Interviewer: The binder covers a surface where helices, strand edges and loops meet on a DUF3783 domain-containing protein from Lachnospiraceae.

The target sequence is: MRETILLFNFSDGDRKKKLLRALLPLRMKVKEIAVEEYGKPLGDLAGIKGFSMNGEESFSGEGRMTLGELSGEMLVMAGLSENQVDQVLKALRRAGLDIPYKAVLTAANQNWNVWELFQEIKKEHETMAGINVK

The starting minibinder is: NENDLIITIEAEDTVYSPSGSIWEYFTIIATHKGKEKFRGRYAASPSESAVLAFLRNGKELFKELIIKKGIKAIIKSDSKSLKKFFKEKIKKL

Modelled complex:
């Protein structure tokens, strides 16, 4: 799998342009994911073969899926080494892009859809804010 | 200027949460006249959260040095937006 960066909810054209320019030298695949695909597993969106195509419906339920709650930009990195993740983070800082929701694709979360990932990250942010780790 | 308060913000380590979310450790150090006055290390995403925690934890020191004594703060970071954010928050001490 080629190193891939998935983009969610980058609706500000100027910020998106800055982001794409900052990532260009890293020569990674960049995919903008439309909201209509948010019900699909992240592994499928990242191009990992063998994922179920039945993700379109399972998220119709309840408090887990609130269509307005993806209120911020989210970026997911798939197939990157730790050094490559650090390169992306450095590029974002230099471009002045402070993206709140960033994740790597893992064996566990590749089975989640976009809404599920966003909800878990949001919960973590609500409990982790400003922790001094001396 | 030798009398300036030098605040250095460094992104150091990357850590991953159980959900796969990416957090960075930021070390922020305030130095005045060559002496470290305050430091903190924060896991944050976005990085602005580290600035807020740093200013909150050192609030009385920064009020004394910046507001009462009029010492100018110089922010050193490789992020232009973070420097701007820091400067704006200092005005609200």
């Amino acid at each position: 799998m080629r190193e891939t960066i998935l983009l969610f909810n980058f609706s500000d054209g100027d910020r998106k342009k800055k982001l794409l320019r900052a990532l260009l030298p890293l020569r990674m695949k960049v995919k903008e994911i439309a909201v209509e695909e948010y019900g699909k597993p992240l592994g499928d969106l990242a191009g990992i073969k063998g994922f179920s195509m039945n993700g379109e419906e399972s998220f119709s339920g309840e408090g887990r899926m609130t269509l307005g709650e993806l209120s911020g930009e989210m970026l997911v990195m798939a197939g990157l080494s730790e050094n490559q993740v650090d390169q992306v983070l450095k590029a974002l800082r230099r471009a002045g892009l402070d993206i709140p929701y960033k994740a790597v694709l893992t064996a566990a979360n590749q089975n989640w859809n976009v809404w599920e990932l966003f909800q878990e990250i949001k919960k973590e942010h609500e409990t982790m804010a400003g922790i001094n780790v001396k | 200027n030798e009398n300036d308060l030098i605040i250095t913000i460094e992104a150091e380590d990357t850590v991953y949460s159980p959900s796969g979310s990416i957090w960075e450790y930021f070390t922020i150090i305030a130095t005045h006249k060559g002496k470290e006055k305050f430091r903190g290390r924060y896991a944050a995403s976005p990085s602005e959260s580290a600035v807020l925690a740093f200013l909150r934890n050192g609030k009385e020191l920064f009020k004394e040095l910046i507001i009462k004594k009029g010492i100018k703060a110089i922010i050193k970071s490789d992020s232009k937006s973070l420097k701007k954010f820091f400067k704006e928050k200092i005005k609200k001490l």

How do they fit together?

Designer: The binder's second strand pairs with the target's backbone at Lys102 and Val104, while neighbouring segments reach the target's helices, loops and tail. All structures and outcomes here are computed, not measured. Each mutant is compared with the template, the best design so far.

Interviewer: With Ile22→Leu + Ala43→Ser, is the binder predicted to hold on any differently?

Designer: Yes, it loses hold. On the pairing strand, leucine keeps the backbone bond but trades the target's Leu89 and Ala103 for Val85, suggesting that shape matters in this hydrophobic patch. Ser43 gives up alanine's faint contact with the target.

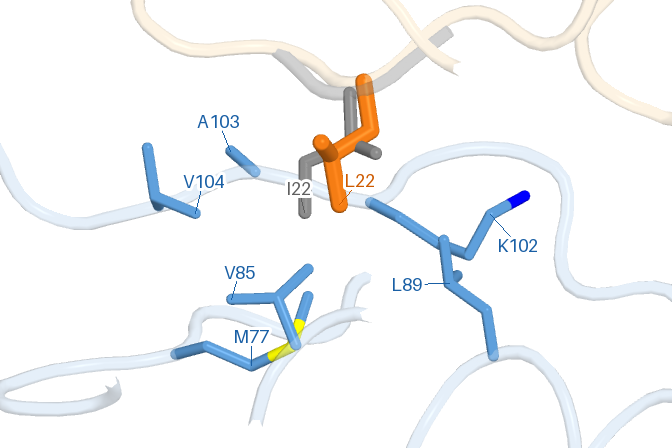
Ile22→Leu near Met77, Val85 and Leu89, with the old side chain gray, the new one orange and target residues blue. Only one of the repeated predictions is pictured each time, with dashes for its possible hydrogen bonds; only those that persist from model to model count as bonds in the text.

Interviewer: What's the predicted outcome of Tyr16→His + Ser45→Ala?

Designer: A reduction. Histidine still rests on the target's Val104. Without a hydroxyl, though, the binder's loop residue 45 loses its hydrogen bonds to the target's Pro100 and Lys102, a plausible cause.

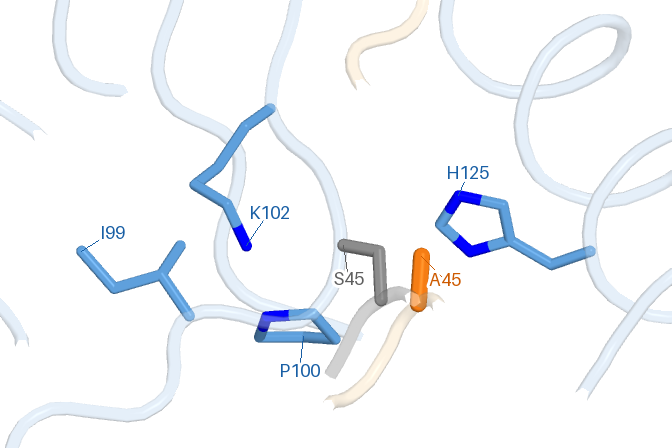
Ser45→Ala near the target's Pro100, Lys102 and His125.

Interviewer: Is Ser21→Asn + Ser45→Met predicted to be beneficial, detrimental or neutral?

Designer: Detrimental. Asparagine preserves serine's contacts with the target's Ile121 and Glu124. Methionine lies against the target's Glu124 and Met128, but that packing apparently cannot replace Ser45's hydrogen bonds.

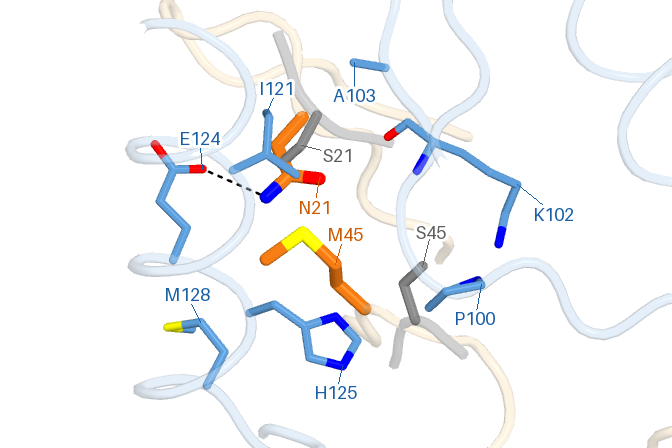
Ser21→Asn + Ser45→Met near the target's Ile121, Glu124 and Met128.

Interviewer: Could Ile22→Lys + Ser47→Asp cost the binder some grip?

Designer: Yes, the predicted grip loosens sharply, with no reliable bound arrangement. Lysine would bring charge into the hydrophobic patch, and aspartate would face the target's acidic Asp98, serine's hydrogen-bond partner. Either could be responsible.

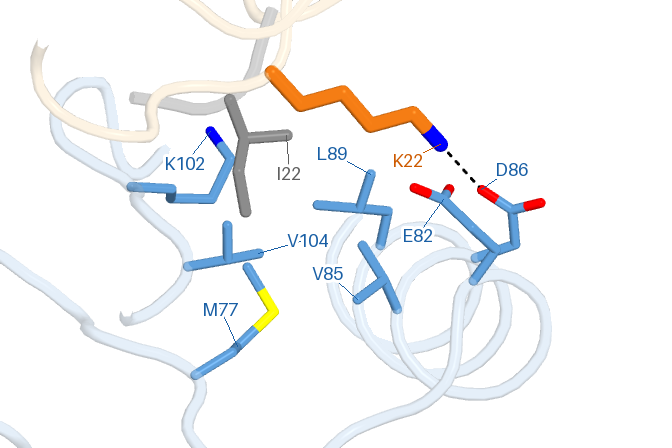
Ile22→Lys near the target's Met77, Leu89 and Val104.

Interviewer: Does Pro18→Leu + Glu24→Gly change the modelled hold?

Designer: Yes, it weakens. Pro18 only brushes the target, and leucine finds no lasting contact. Glycine removes Glu24's salt bridge to the target's Arg93 and its packing against Leu89, probably the greater loss.

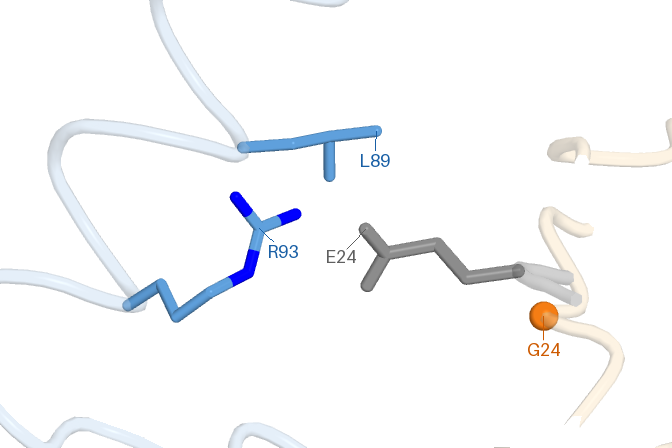
Glu24→Gly near the target's Leu89 and Arg93.

Interviewer: What outcome is expected from Arg41→His + Glu48→Asp?

Designer: No meaningful shift, so the template stays. Histidine keeps the third strand's backbone bond to the target's Val133 and adds contact with Lys134. Asp48 loses glutamate's backbone bond to the target's Asp98, and the like charges remain close.

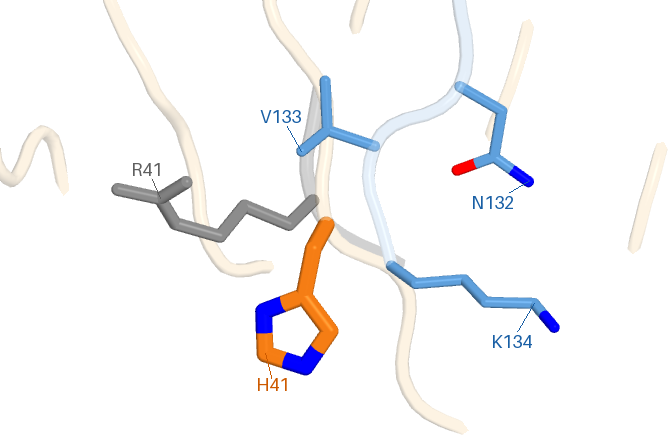
Arg41→His near the target's Val133 and Lys134.

Interviewer: Which label do the predictions give Asp78→Pro + Ser81→Val?

Designer: Detrimental. Proline touches the target's Arg93 but cannot form aspartate's salt bridge. Valine touches the target's Gly96 but cannot make serine's hydrogen bond. Shape alone seems a poor substitute for these polar partnerships.

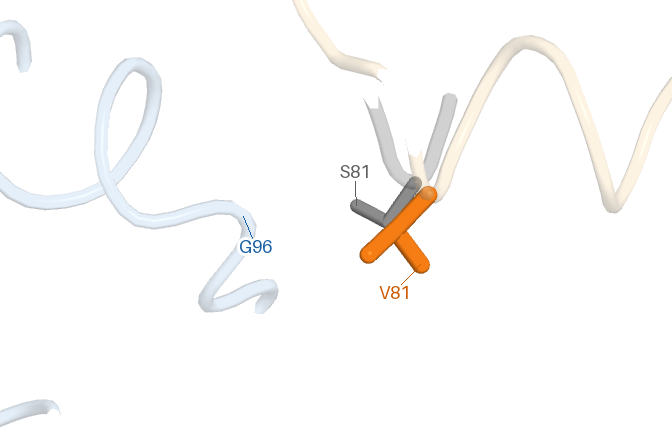
Ser81→Val near the target's Gly96.

Interviewer: Could Arg41→Thr + Asp78→Val loosen the predicted grip?

Designer: Yes, greatly, though no trustworthy complex emerges to explain it. Valine would again remove the charge facing the target's Arg93, and threonine might disturb the pairing with Val133.

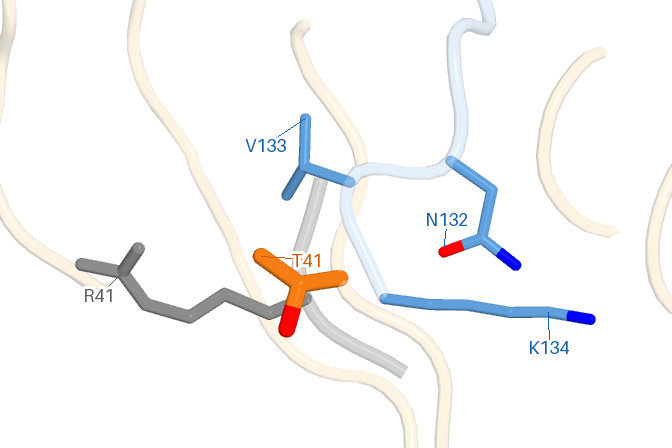
Arg41→Thr near the target's Asn132, Val133 and Lys134.

Interviewer: If we swap in Glu24→Asp + Ala53→Ile, does the modelled hold change?

Designer: Yes, it falls a long way. The shorter aspartate still pairs with the target's Arg93 but no longer reaches Leu89. Isoleucine, on the binder's first helix, meets the target's Gly130 as alanine does, and its bulk may crowd that spot.

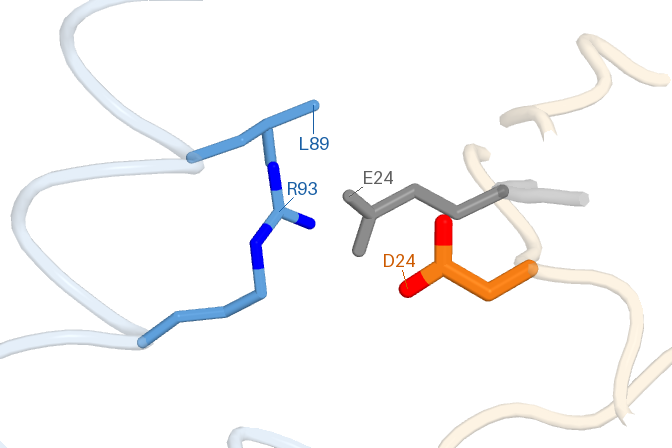
Glu24→Asp near the target's Leu89 and Arg93.

Interviewer: What's the computed result of Ser21→Ala + Gly40→Ala?

Designer: A reduction. Ala21 stays against the target's Ile121 but drops the hydrogen bond to Glu124. Ala40 loses glycine's glancing contact with the target's Asn132. The pair doesn't reveal which matters.

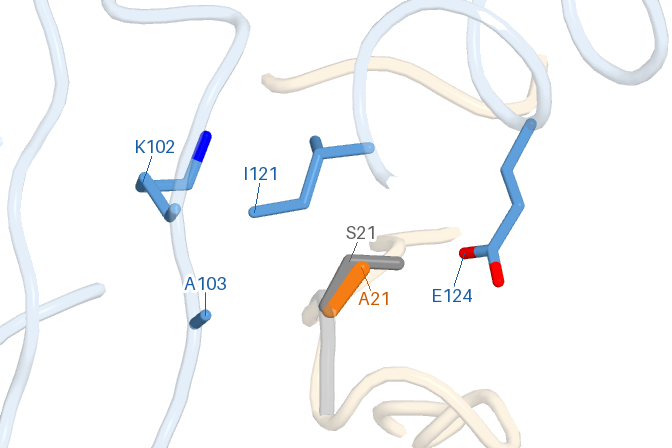
Ser21→Ala near the target's Ile121 and Glu124.

Interviewer: Choose a predicted label for Pro18→Lys + Ser21→Ala.

Designer: Beneficial, and this becomes the template. Ala21 again gives up its bond to the target's Glu124, so that bond looks dispensable. Lys18, in a loop, only grazes Glu124, as proline did. Charge attraction may help, but the contacts don't explain the gain.

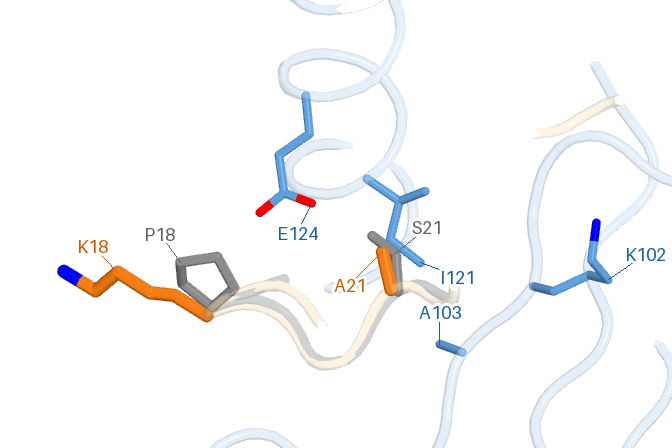
Pro18→Lys + Ser21→Ala near the target's Ile121 and Glu124.

Interviewer: Could Trp23→Tyr + Glu48→Lys cost some predicted grip?

Designer: No, it stays about the same, and neither edit is kept. Tyrosine retains tryptophan's packing on the target's His125 and Met128, adding hydrogen bonds to Glu124 and His125. Lysine removes the like-charge pairing with the target's Asp98, yet together they bring no clear gain.

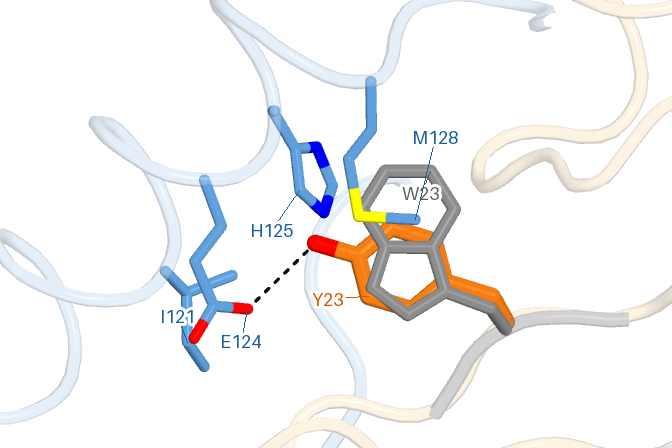
Trp23→Tyr near the target's Glu124, His125 and Met128.

Interviewer: With Ala43→Leu + Lys76→Asn, is the hold expected to differ?

Designer: Yes, it holds better, and both edits join the template. The contacts don't show why. Ala43 sits on the target's Met128 and bonds to Asn132 through its backbone, whereas leucine only skims them. Neither residue at binder position 76 steadily meets the target.

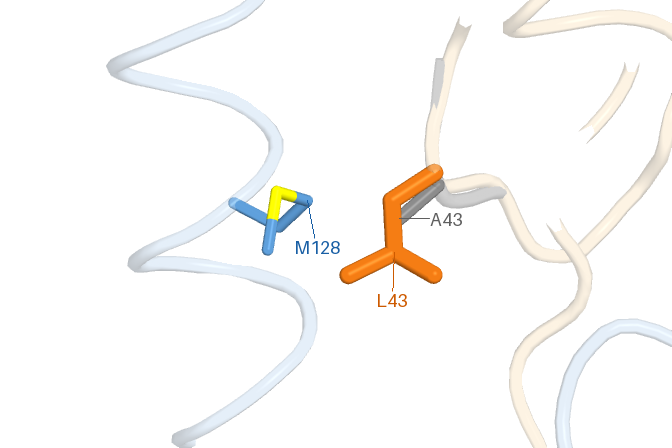
Ala43→Leu near the target's Met128.

Interviewer: What do the predictions say of Thr14→Ile + Trp23→Tyr?

Designer: A reduction. On the first strand, isoleucine exchanges threonine's hydrogen bond to the target's Asp86 for packing around Val85, Asp86 and Leu89. Tyr23 again bonds to the target's Glu124. Tyrosine was tolerated earlier, so suspicion leans toward isoleucine, although the binder's Ser45 also loses bonds.

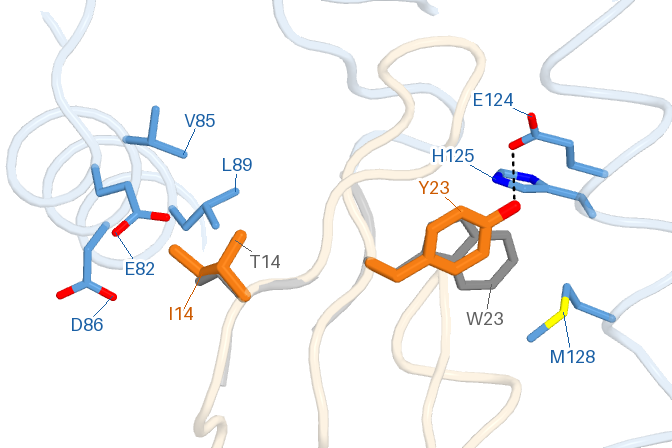
Thr14→Ile + Trp23→Tyr near the target's Asp86, Leu89, Glu124 and Met128.

Interviewer: How would you label the predicted effect of Glu24→Tyr + Ser47→Asn?

Designer: Strongly detrimental. Tyrosine covers the target's Leu89 but forfeits the Arg93 salt bridge, suggesting that packing alone is insufficient here. Asn47 keeps a side-chain bond to the target's Asp98 but loses the backbone one.

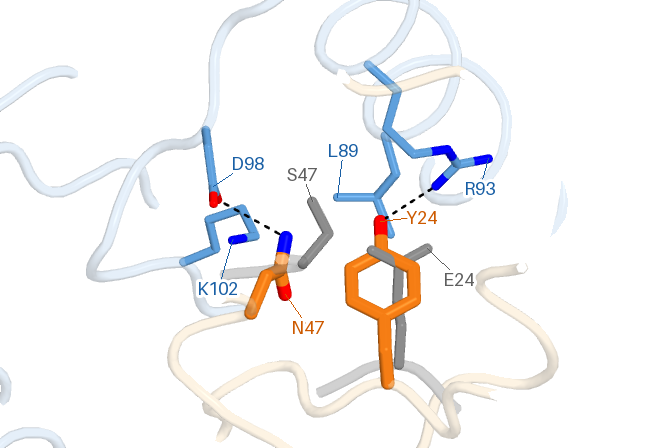
Glu24→Tyr + Ser47→Asn near the target's Leu89, Arg93 and Asp98.

Interviewer: Could Ser19→Ala + Leu43→Asn weaken the computed grip?

Designer: Yes, considerably. Ala19 stays on the target's Trp112 and bonds through its backbone, but lacks serine's hydroxyl for Glu124. Asn43 sets a polar group against the target's hydrophobic Met128. Both could be costly.

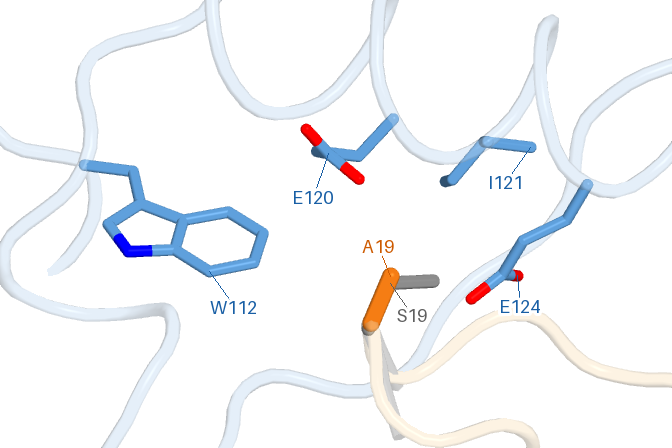
Ser19→Ala near the target's Trp112, Glu120 and Glu124.

Interviewer: Does Gly20→Val + Arg56→Trp alter the predicted hold?

Designer: Yes, it loses a great deal. Valine keeps the backbone pairing with the target's Val104 but adds bulk against Val104 and Thr106, where room may be scarce. Tryptophan loses arginine's hydrogen bonds to the target's backbone at Asn132 and Val133.

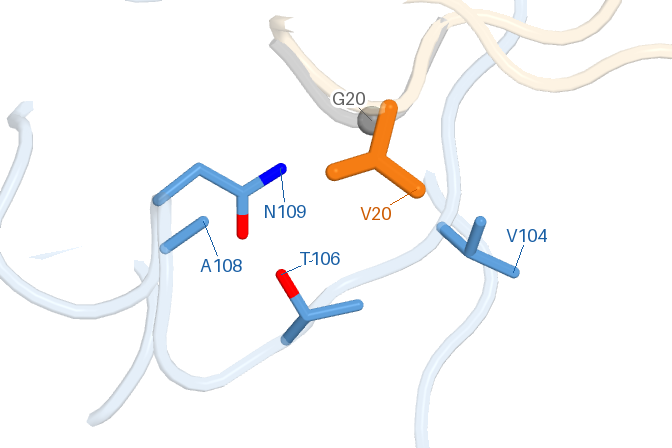
Gly20→Val near the target's Val104 and Thr106.

Interviewer: What's the modelled outcome of Tyr25→Glu + Pro46→Thr?

Designer: An improvement, making this the template. Glu25 reaches the target's Val133, which tyrosine no longer steadily touched. Thr46 adds the target's Ile99 to proline's contacts with Asp98 and Pro100. This broader fit may outweigh the hydrogen bonds lost at the binder's Ser45 and Ser47.

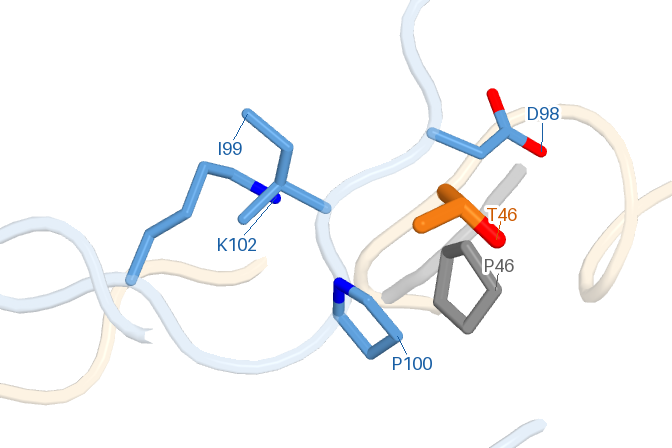
Pro46→Thr near the target's Asp98, Ile99 and Pro100.

Interviewer: And the predicted label for Phe26→Glu + Thr46→Trp?

Designer: Strongly detrimental. Glutamate turns a faint contact with the target's Arg93 into a salt bridge. Tryptophan, however, touches only the target's Pro100, and the binder's Glu48 and Ser81 lose their bonds to the same loop. Its bulk may push that loop away.

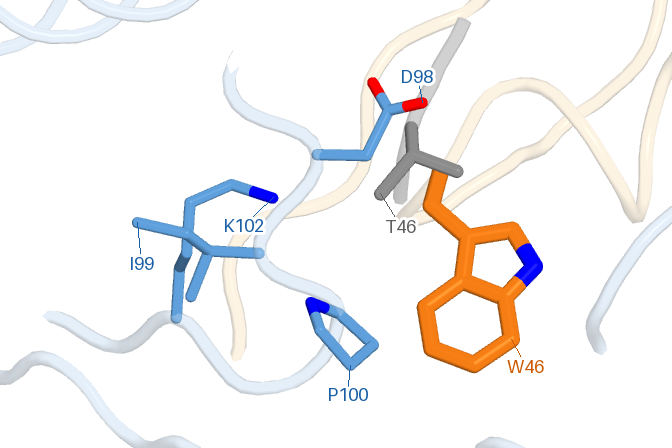
Thr46→Trp near the target's Asp98, Ile99 and Pro100.

Interviewer: Which design is best overall?

Designer: The one carrying Pro18→Lys + Ser21→Ala + Tyr25→Glu + Ala43→Leu + Pro46→Thr + Lys76→Asn. Its predicted binding is far better than the starting design's, with a confidently modelled interface. In that complex, Leu43 rests on the target's Met128 and pairs through its backbone with Gly130 and Ile131.

Its sequence is: NENDLIITIEAEDTVYSKSGAIWEEFTIIATHKGKEKFRGRYLASTSESAVLAFLRNGKELFKELIIKKGIKAIINSDSKSLKKFFKEKIKKL

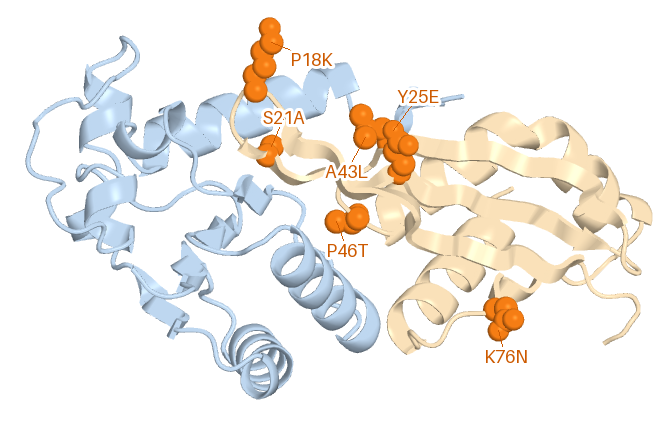
The final complex, with the target pale blue, the binder pale orange and changed side chains as orange spheres.

Interviewer: So what does this target want from a binder?

Designer: Edits came in pairs, so individual preferences are inferences. The predictions favor a paired strand with tiny Gly20 against the target's Val104, Ile22 in the hydrophobic patch, an aromatic residue at 23 over His125 and Met128, and Glu24 reaching both Leu89 and Arg93.

Around that core, they favor hydroxyls on the binder's Thr14, Ser19, Ser45 and Ser81, facing the target's Asp86, Glu124, Pro100 and Gly96 respectively. They also favor an acid at binder position 78, leucine at 43, a compact residue at 46 and Arg56 near the target's tail. They disfavor charge at 22, bulk at 20, 46 or 53, and trading established polar bonds for packing alone.